# Fitting an antibody to a CHASE2 domain-containing protein

How can one binding surface suit both charged and oily neighbours? This site, on a CHASE2 domain-containing protein from Cyanobacteriota, mixes aspartates and serines with leucines and prolines, largely in loops. Covering nonpolar groups is generally favourable, but polar groups stripped of water need new hydrogen-bond partners.

Target sequence: MPNPNQRLIRTLALGWIAFGALGLGFRQLLSGPTVTVIIDRSYCDPAQWRQLADQYAALYAQQTQRQLTIEQVIYVSDLGAIVPNAVPSPDEVRSLNPSGLSDPAEIQQATAANPGATVLLCGQ

Starting antibody Fv: VH: QVQLVQSGAEVKKPGASVKVSCKASGYTFTDYIIHWVRQAPGQGLEWMGYINPDDGYTNYHQNFKDRVTMTRDTSISTAYMELSRLRSDDTAVYYCARMPSPYYRDDFESPWGQGTTVTVSS VL: DIVMSQSPSSLSASVGDRVTITCKSSQSLTSVYYGKNFLAWYQQKPGKSPKLLIYWGDKRESGVPDRFSGSGSGTDFTLTISSLQPEDFATYYCQQLYSKFTFGQGTKLEIK

Predicted starting complex, target first:
């Protein structure tokens, strides 16, 4: 039969293992998955642009709720890709002036360079 | 009826410039991109670029970007294409056109202008 | 630029024949993000401006007879005229709408 010291040692060891497992779980919740957001900055009518901006705002709100972390935003147009220095706020996206025709080649290039990115298209 | 009507034929000398007009009617001019395409005699179609009439945004093919200027006047629903430093191989029919786009509504027409012949000869 | 290659460069056919014209692109014109094939077909009669026949690879423009049909995806596209009519004498062009809007070199259709 185990003596009292052996029970204490087993109880403390199990407690440390449980504490470590909880700490790893909290670290995963606090970290959240990271995402890159690709925004098609092609010209479209103002109502369609507001819908795109609302989709971005919903993703941004998930970051506030710690469900994800936006690593970067990439604006894509027929002139190429631009990465702003900081992740834009929903209001910054809403106030943008989208220009240029849709260029599927530029979107394909950006998504190939960023596998798993969330793509926001005008008119979707 | 949706229409694009272009200015008349032009004869130019090498080194000159030409400005072709394209007047839109039957639709809201600022809602649709205007493309410019040329066709040399006996040859195929060559895309030159486009203008967005809403904000004046332009995108030019690399072959023309240092010689072409596309503009518009929204008050008269007219787009313009100006090609400078003309050469004899710029002799062509020049068209304005609307083309399909994923953000246009289905069933909208894609008209072409009647074409403008530009002849460059010494 | 995306290179567009048409085949054949010219052909002759009789009224009532079935004709196919092919168009190959140097890269895929299929976009999963837009759910479309970025390919159009045009008809151009002598002395006239081009007329859109087919867009998104297989969608017939309004007013185009149903004997004209488009098919294909990726890099390989086909225009089919199921029963040639005398008014179908023209040159046919494919165009990619994917990036910078390049055209194929054209296919001249002569009707005997």

All structures and binding outcomes here come from computation, not measurement. HC and LC mark the antibody's heavy and light chains, each numbered sequentially. The parent sequence is the best design so far, on which each variant is built.

## 1. HC Y50→S and HC N52→Y

How do HC Y50→S and HC N52→Y affect this binder?

Prediction: The variant probably underperforms the parent sequence. In CDR-H2, HC Y50 hydrogen-bonds to target D78 and the L101 backbone while resting against G100 and L101. HC N52 only grazes target Y43. The variant cannot be placed reliably. Serine is probably too short to reach the tyrosine's partners, although added bulk at HC 52 may also matter.

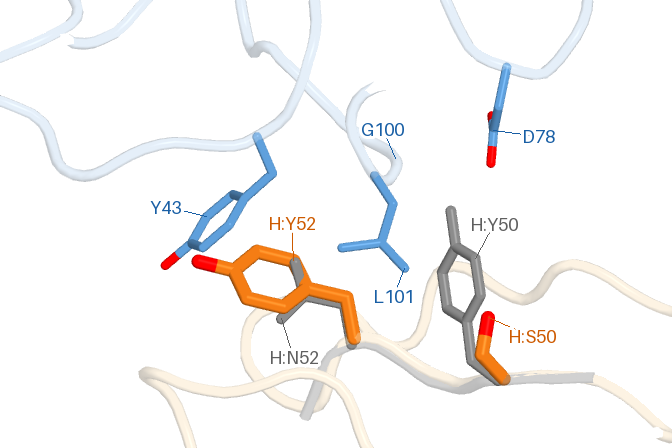
HC Y50→S and HC N52→Y overlaid on the parent pose, with old side chains gray, new ones orange and target Y43, D78, G100 and L101 blue. Only one of the repeated predictions is pictured each time, with dashes for its possible hydrogen bonds; only those that persist from model to model count as bonds in the text.

## 2. HC I33→M and HC N59→Y

Is combining HC I33→M with HC N59→Y harmful or helpful?

Prediction: Harmful, apparently. HC I33 in CDR-H1 lies against target L101, and HC N59 in CDR-H2 hydrogen-bonds to target D78. The new contacts are uncertain. Flexible methionine may fit the leucine less snugly, or tyrosine may overshoot the aspartate.

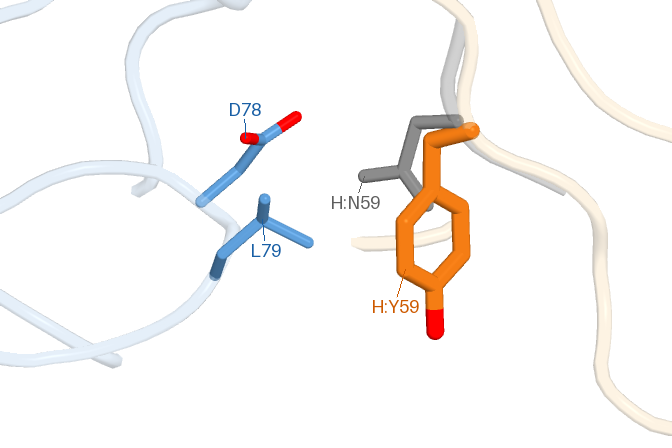
HC N59→Y overlaid on the parent pose beside target D78 and L79.

## 3. LC Y98→P

Is LC Y98→P predicted to improve on the parent sequence?

Prediction: No, a step backward. LC Y98 in CDR-L3 covers target P104 and A105, both in a helix. No dependable pose emerges with proline, which lacks the broad aromatic face and may also bend the antibody loop.

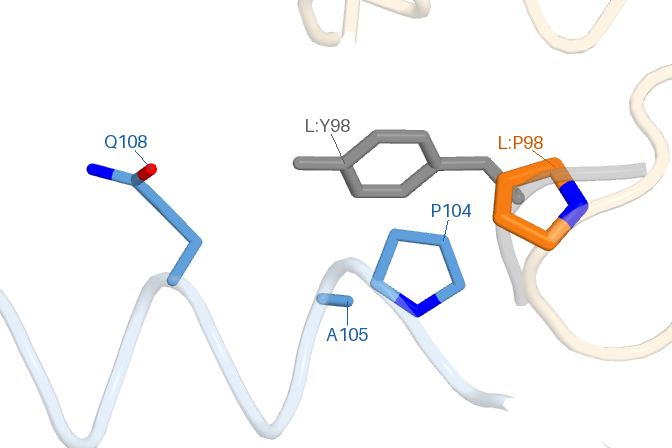
LC Y98→P overlaid on the parent pose near target P104, A105 and Q108.

## 4. LC Y33→V

How does LC Y33→V compare with the parent sequence?

Prediction: It probably falls short. LC Y33 in CDR-L1 spans target I107, T111 and V119, and its backbone hydrogen-bonds to target Q124. Valine's contacts are unresolved. It suits a mostly nonpolar patch chemically, but may lack the reach to cover this one.

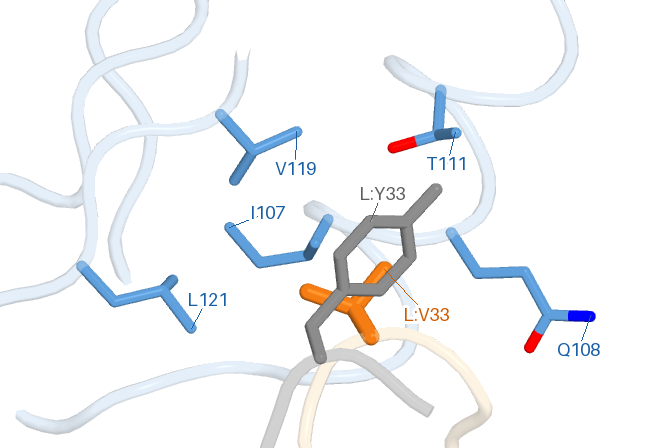
LC Y33→V with target I107, Q108, T111, V119 and L121.

## 5. HC Y50→F

Does HC Y50→F help or harm?

Prediction: It appears to harm. Phenylalanine keeps the ring that meets target G100 and L101 but lacks the hydroxyl for bonding to target D78 and the L101 backbone. The variant's placement is uncertain, yet so small a change suggests that those hydrogen bonds matter.

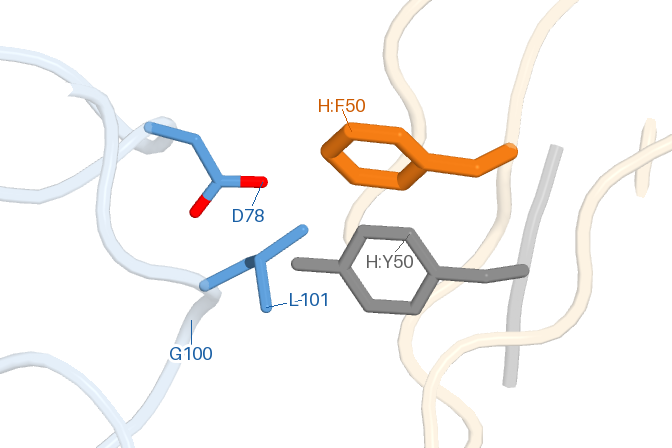
HC Y50→F with target D78, G100 and L101.

## 6. HC Y57→T and LC Y98→N

Are HC Y57→T and LC Y98→N together an improvement?

Prediction: No, a likely setback. HC Y57 in CDR-H2 hydrogen-bonds to target D78 and lies across L79, S99 and G100, while LC Y98 covers target P104 and A105. With smaller polar residues replacing both rings, no clear binding arrangement emerges. Either replacement could be responsible.

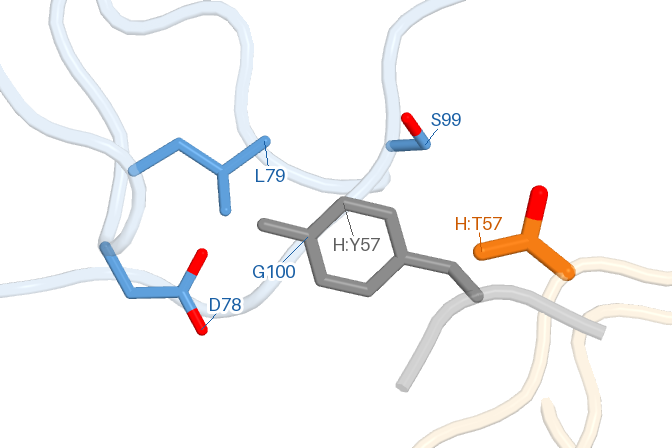
HC Y57→T with target D78, L79, S99 and G100.

## 7. HC I33→Y, HC S101→W and LC V32→S

What is the effect of HC I33→Y, HC S101→W and LC V32→S?

Prediction: The variant probably trails the parent sequence. Target L101 rests against HC I33 and brushes HC S101 in CDR-H3, while LC V32 in CDR-L1 makes no lasting contact. Two large rings might crowd that leucine, but there is no trustworthy pose to confirm this.

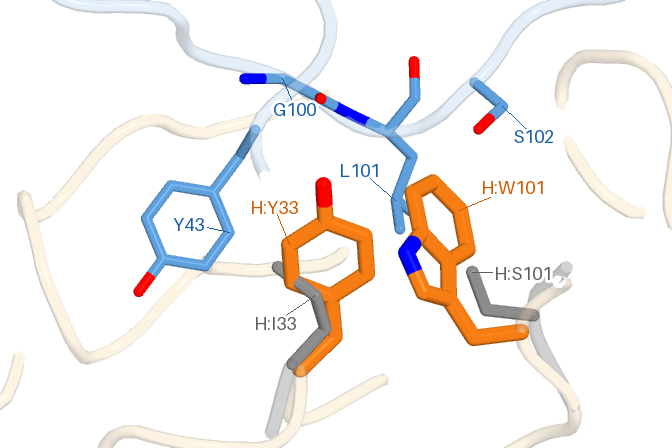
HC I33→Y and HC S101→W overlaid on the parent pose near target Y43, G100, L101 and S102.

## 8. LC Y34→T

Is LC Y34→T harmful or helpful?

Prediction: Harmful, it seems. LC Y34 in CDR-L1 hydrogen-bonds to target D40 and nestles against S102, P104 and L121. Where threonine would sit is unclear. It retains a hydroxyl, but is probably too short to reach the aspartate or fill the same space.

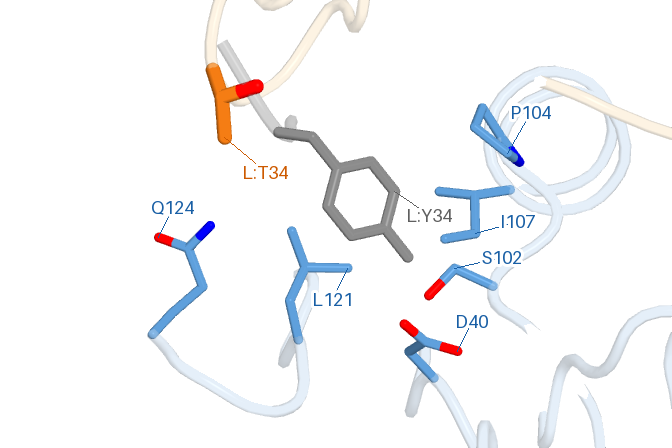
LC Y34→T overlaid on the parent pose near target D40, S102, P104 and L121.

## 9. LC F101→Y

Is LC F101→Y expected to improve on the parent sequence?

Prediction: Yes, an improvement, and it is carried forward. This CDR-L3 residue leans on target L101 both before and after. The added hydroxyl shows no hydrogen bond to the target, so its contacts do not explain the gain.

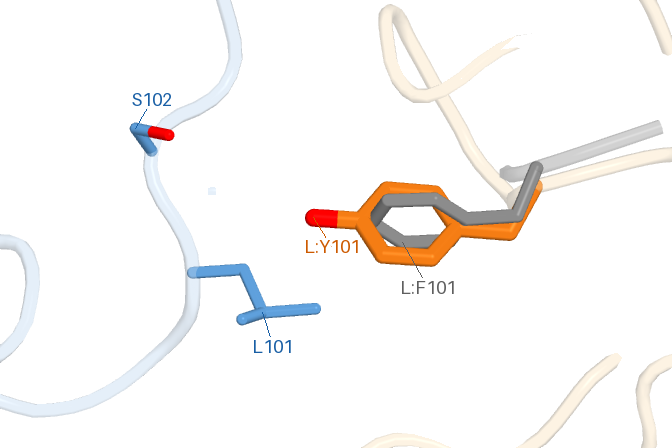
LC F101→Y with target L101 and S102.

## 10. HC D55→L

How does HC D55→L fare against the parent sequence?

Prediction: It probably underperforms by a wide margin. HC D55 in CDR-H2 hydrogen-bonds to target S99. Leucine's side chain cannot do this, and the variant has no convincing placement. This suggests that the serine needs a polar partner here.

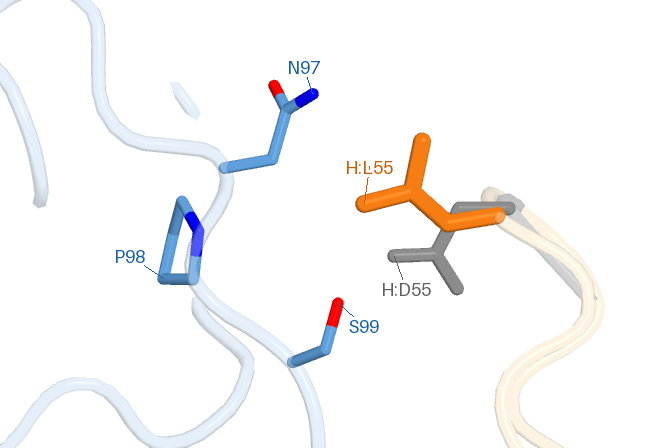
HC D55→L overlaid on the parent pose near target N97, P98 and S99.

## 11. HC D31→I, HC Y103→Q and LC Y98→I

Do HC D31→I, HC Y103→Q and LC Y98→I together help or harm?

Prediction: They appear very harmful. In the parent sequence, HC Y103 in CDR-H3 hydrogen-bonds to target D40 and the C122 backbone, and contacts C44, S102 and C122. LC Y98 covers target P104 and A105, while HC D31 in CDR-H1 skims target Y43. The new contacts cannot be established. Losing two rings is a plausible cause, though no replacement is isolated.

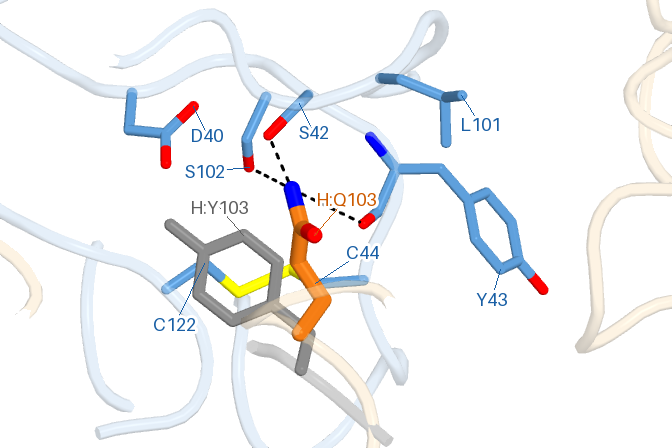
HC Y103→Q with target D40, C44, S102 and C122.

## 12. HC Y57→R

Would HC Y57→R be an improvement?

Prediction: No, a large step backward. HC Y57 hydrogen-bonds to target D78 and covers L79, S99 and G100. Arginine could in principle pair with the aspartate, but no reliable pose supports that. Its long, charged side chain may fit poorly against these loops.

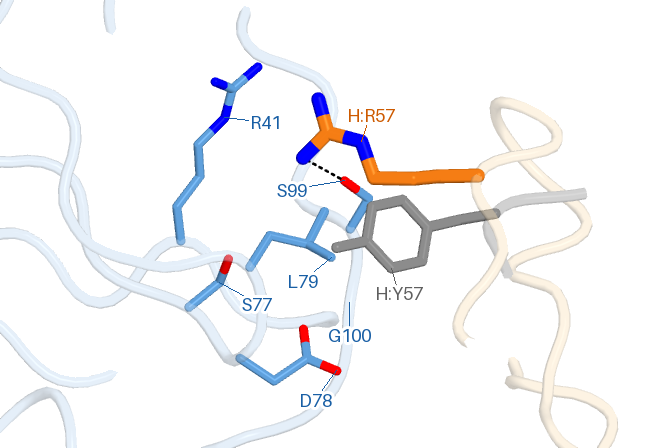
HC Y57→R with target R41, D78, L79, S99 and G100.

## 13. HC D54→N, LC L97→I and LC Y101→I

How do HC D54→N, LC L97→I and LC Y101→I affect this binder?

Prediction: The variant probably outperforms the parent sequence, and all three replacements are kept. HC 54 in CDR-H2 loses its charge but stays against target Y43. In CDR-L3, LC L97 brushes target P104, and isoleucine brushes S102 as well. LC I101 gives up the tyrosine's steady contact with target L101. Shedding negative charge near an acidic site might help, but the contacts offer no clear explanation.

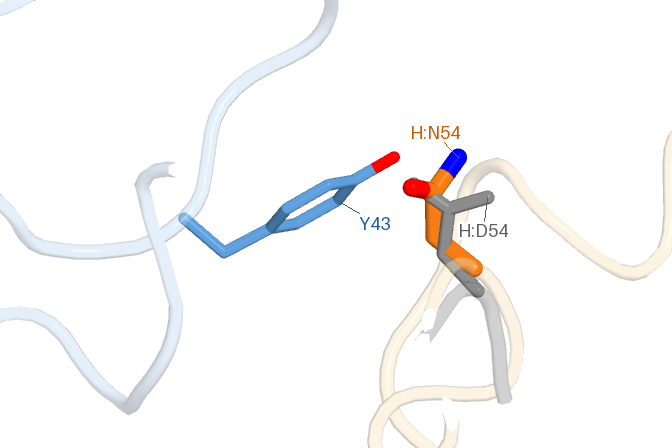
HC D54→N with target Y43.

## 14. HC Y57→V and LC I97→L

Is combining HC Y57→V with LC I97→L harmful or helpful?

Prediction: Very helpful, apparently, and both enter the parent sequence. Beforehand, HC Y57 covers target L79, S99 and G100 but no longer bonds to D78. Valine touches only target S99. The restored LC L97 keeps the faint contacts with target S102 and P104.

Elsewhere, HC N59 gains a hydrogen bond to the target D78 backbone and contact with L79, and HC Y103 settles against target D40. A compact valine may let its neighbours approach more closely, although the gain belongs to the pair.

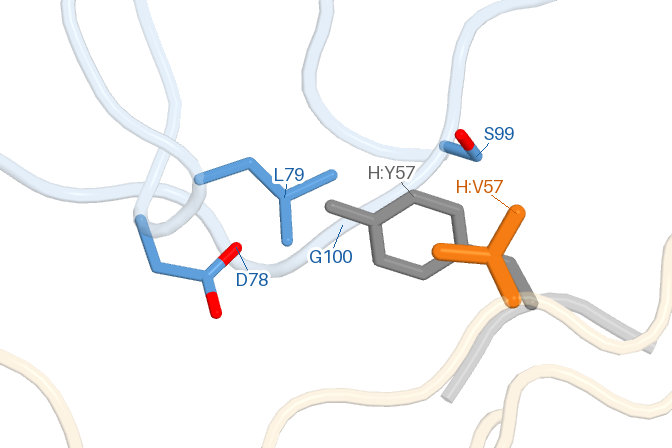
HC Y57→V with target D78, L79, S99 and G100.

## 15. HC H35→I, HC V57→T and LC K100→M

Are HC H35→I, HC V57→T and LC K100→M predicted to improve on the parent sequence?

Prediction: No, a major setback, so none is kept. HC H35 in CDR-H1 contacts target L101, whereas isoleucine finds no steady partner. HC T57 keeps valine's contact with target S99 and adds a hydrogen bond to it. LC K100 in CDR-L3 grazes target D78, L101 and D103, while methionine grazes only the aspartates.

New hydrogen bonds join the HC D31 backbone to target Y43 and HC N52 to the target S99 backbone. However, HC Y50 loses its packing against target G100, as do HC N52 and HC N54 against target Y43. Looser packing and the loss of a positive charge near two aspartates may outweigh the added bonds.

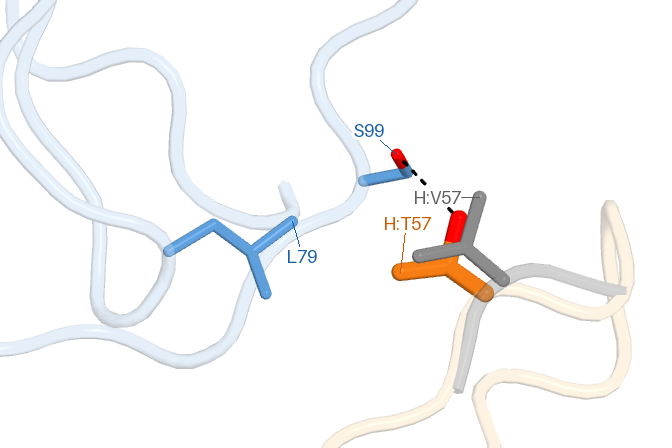
HC V57→T with target L79 and S99.

## What does this target want from a binder?

Variant 14 is the best design overall, predicted to be far better than the start. It differs from the start by HC D54→N, HC Y57→V and LC F101→I.

Final sequence: VH: QVQLVQSGAEVKKPGASVKVSCKASGYTFTDYIIHWVRQAPGQGLEWMGYINPNDGVTNYHQNFKDRVTMTRDTSISTAYMELSRLRSDDTAVYYCARMPSPYYRDDFESPWGQGTTVTVSS VL: DIVMSQSPSSLSASVGDRVTITCKSSQSLTSVYYGKNFLAWYQQKPGKSPKLLIYWGDKRESGVPDRFSGSGSGTDFTLTISSLQPEDFATYYCQQLYSKITFGQGTKLEIK

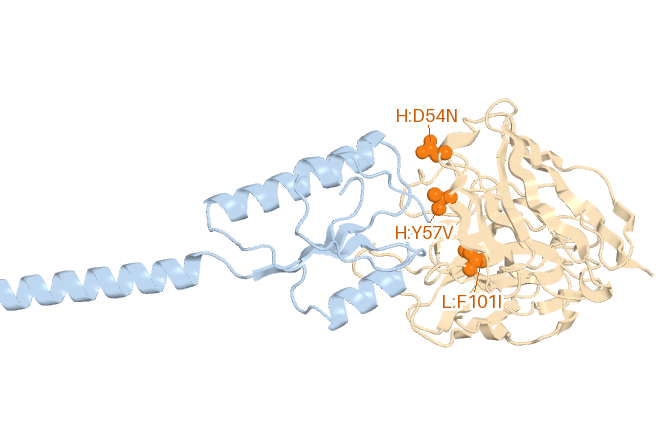
The whole final complex, with the target pale blue, the binder pale orange and side chains that differ from the start as orange spheres.

The predictions favor tyrosines that combine ring packing with a hydrogen bond to aspartate: HC Y50 at target D78, and LC Y34 and HC Y103 at target D40. They also favor broad rings over the target helix, with LC Y33 on I107 and T111, and LC Y98 on P104 and A105. The case for HC Y103 rests on its contacts and one combined variant.

Around these, the best model keeps HC I33 and HC H35 against target L101, and short polar residues at HC D55 and HC N59 for target S99 and D78. It has a compact valine at HC 57 and a neutral asparagine at HC 54, and needs no ring at LC 101.

The predictions argue against shrinking the anchoring tyrosines, removing the HC Y50 hydroxyl, or placing leucine at HC 55 or arginine at HC 57. More tentatively, they discourage crowding target L101 or trading close packing for extra hydrogen bonds.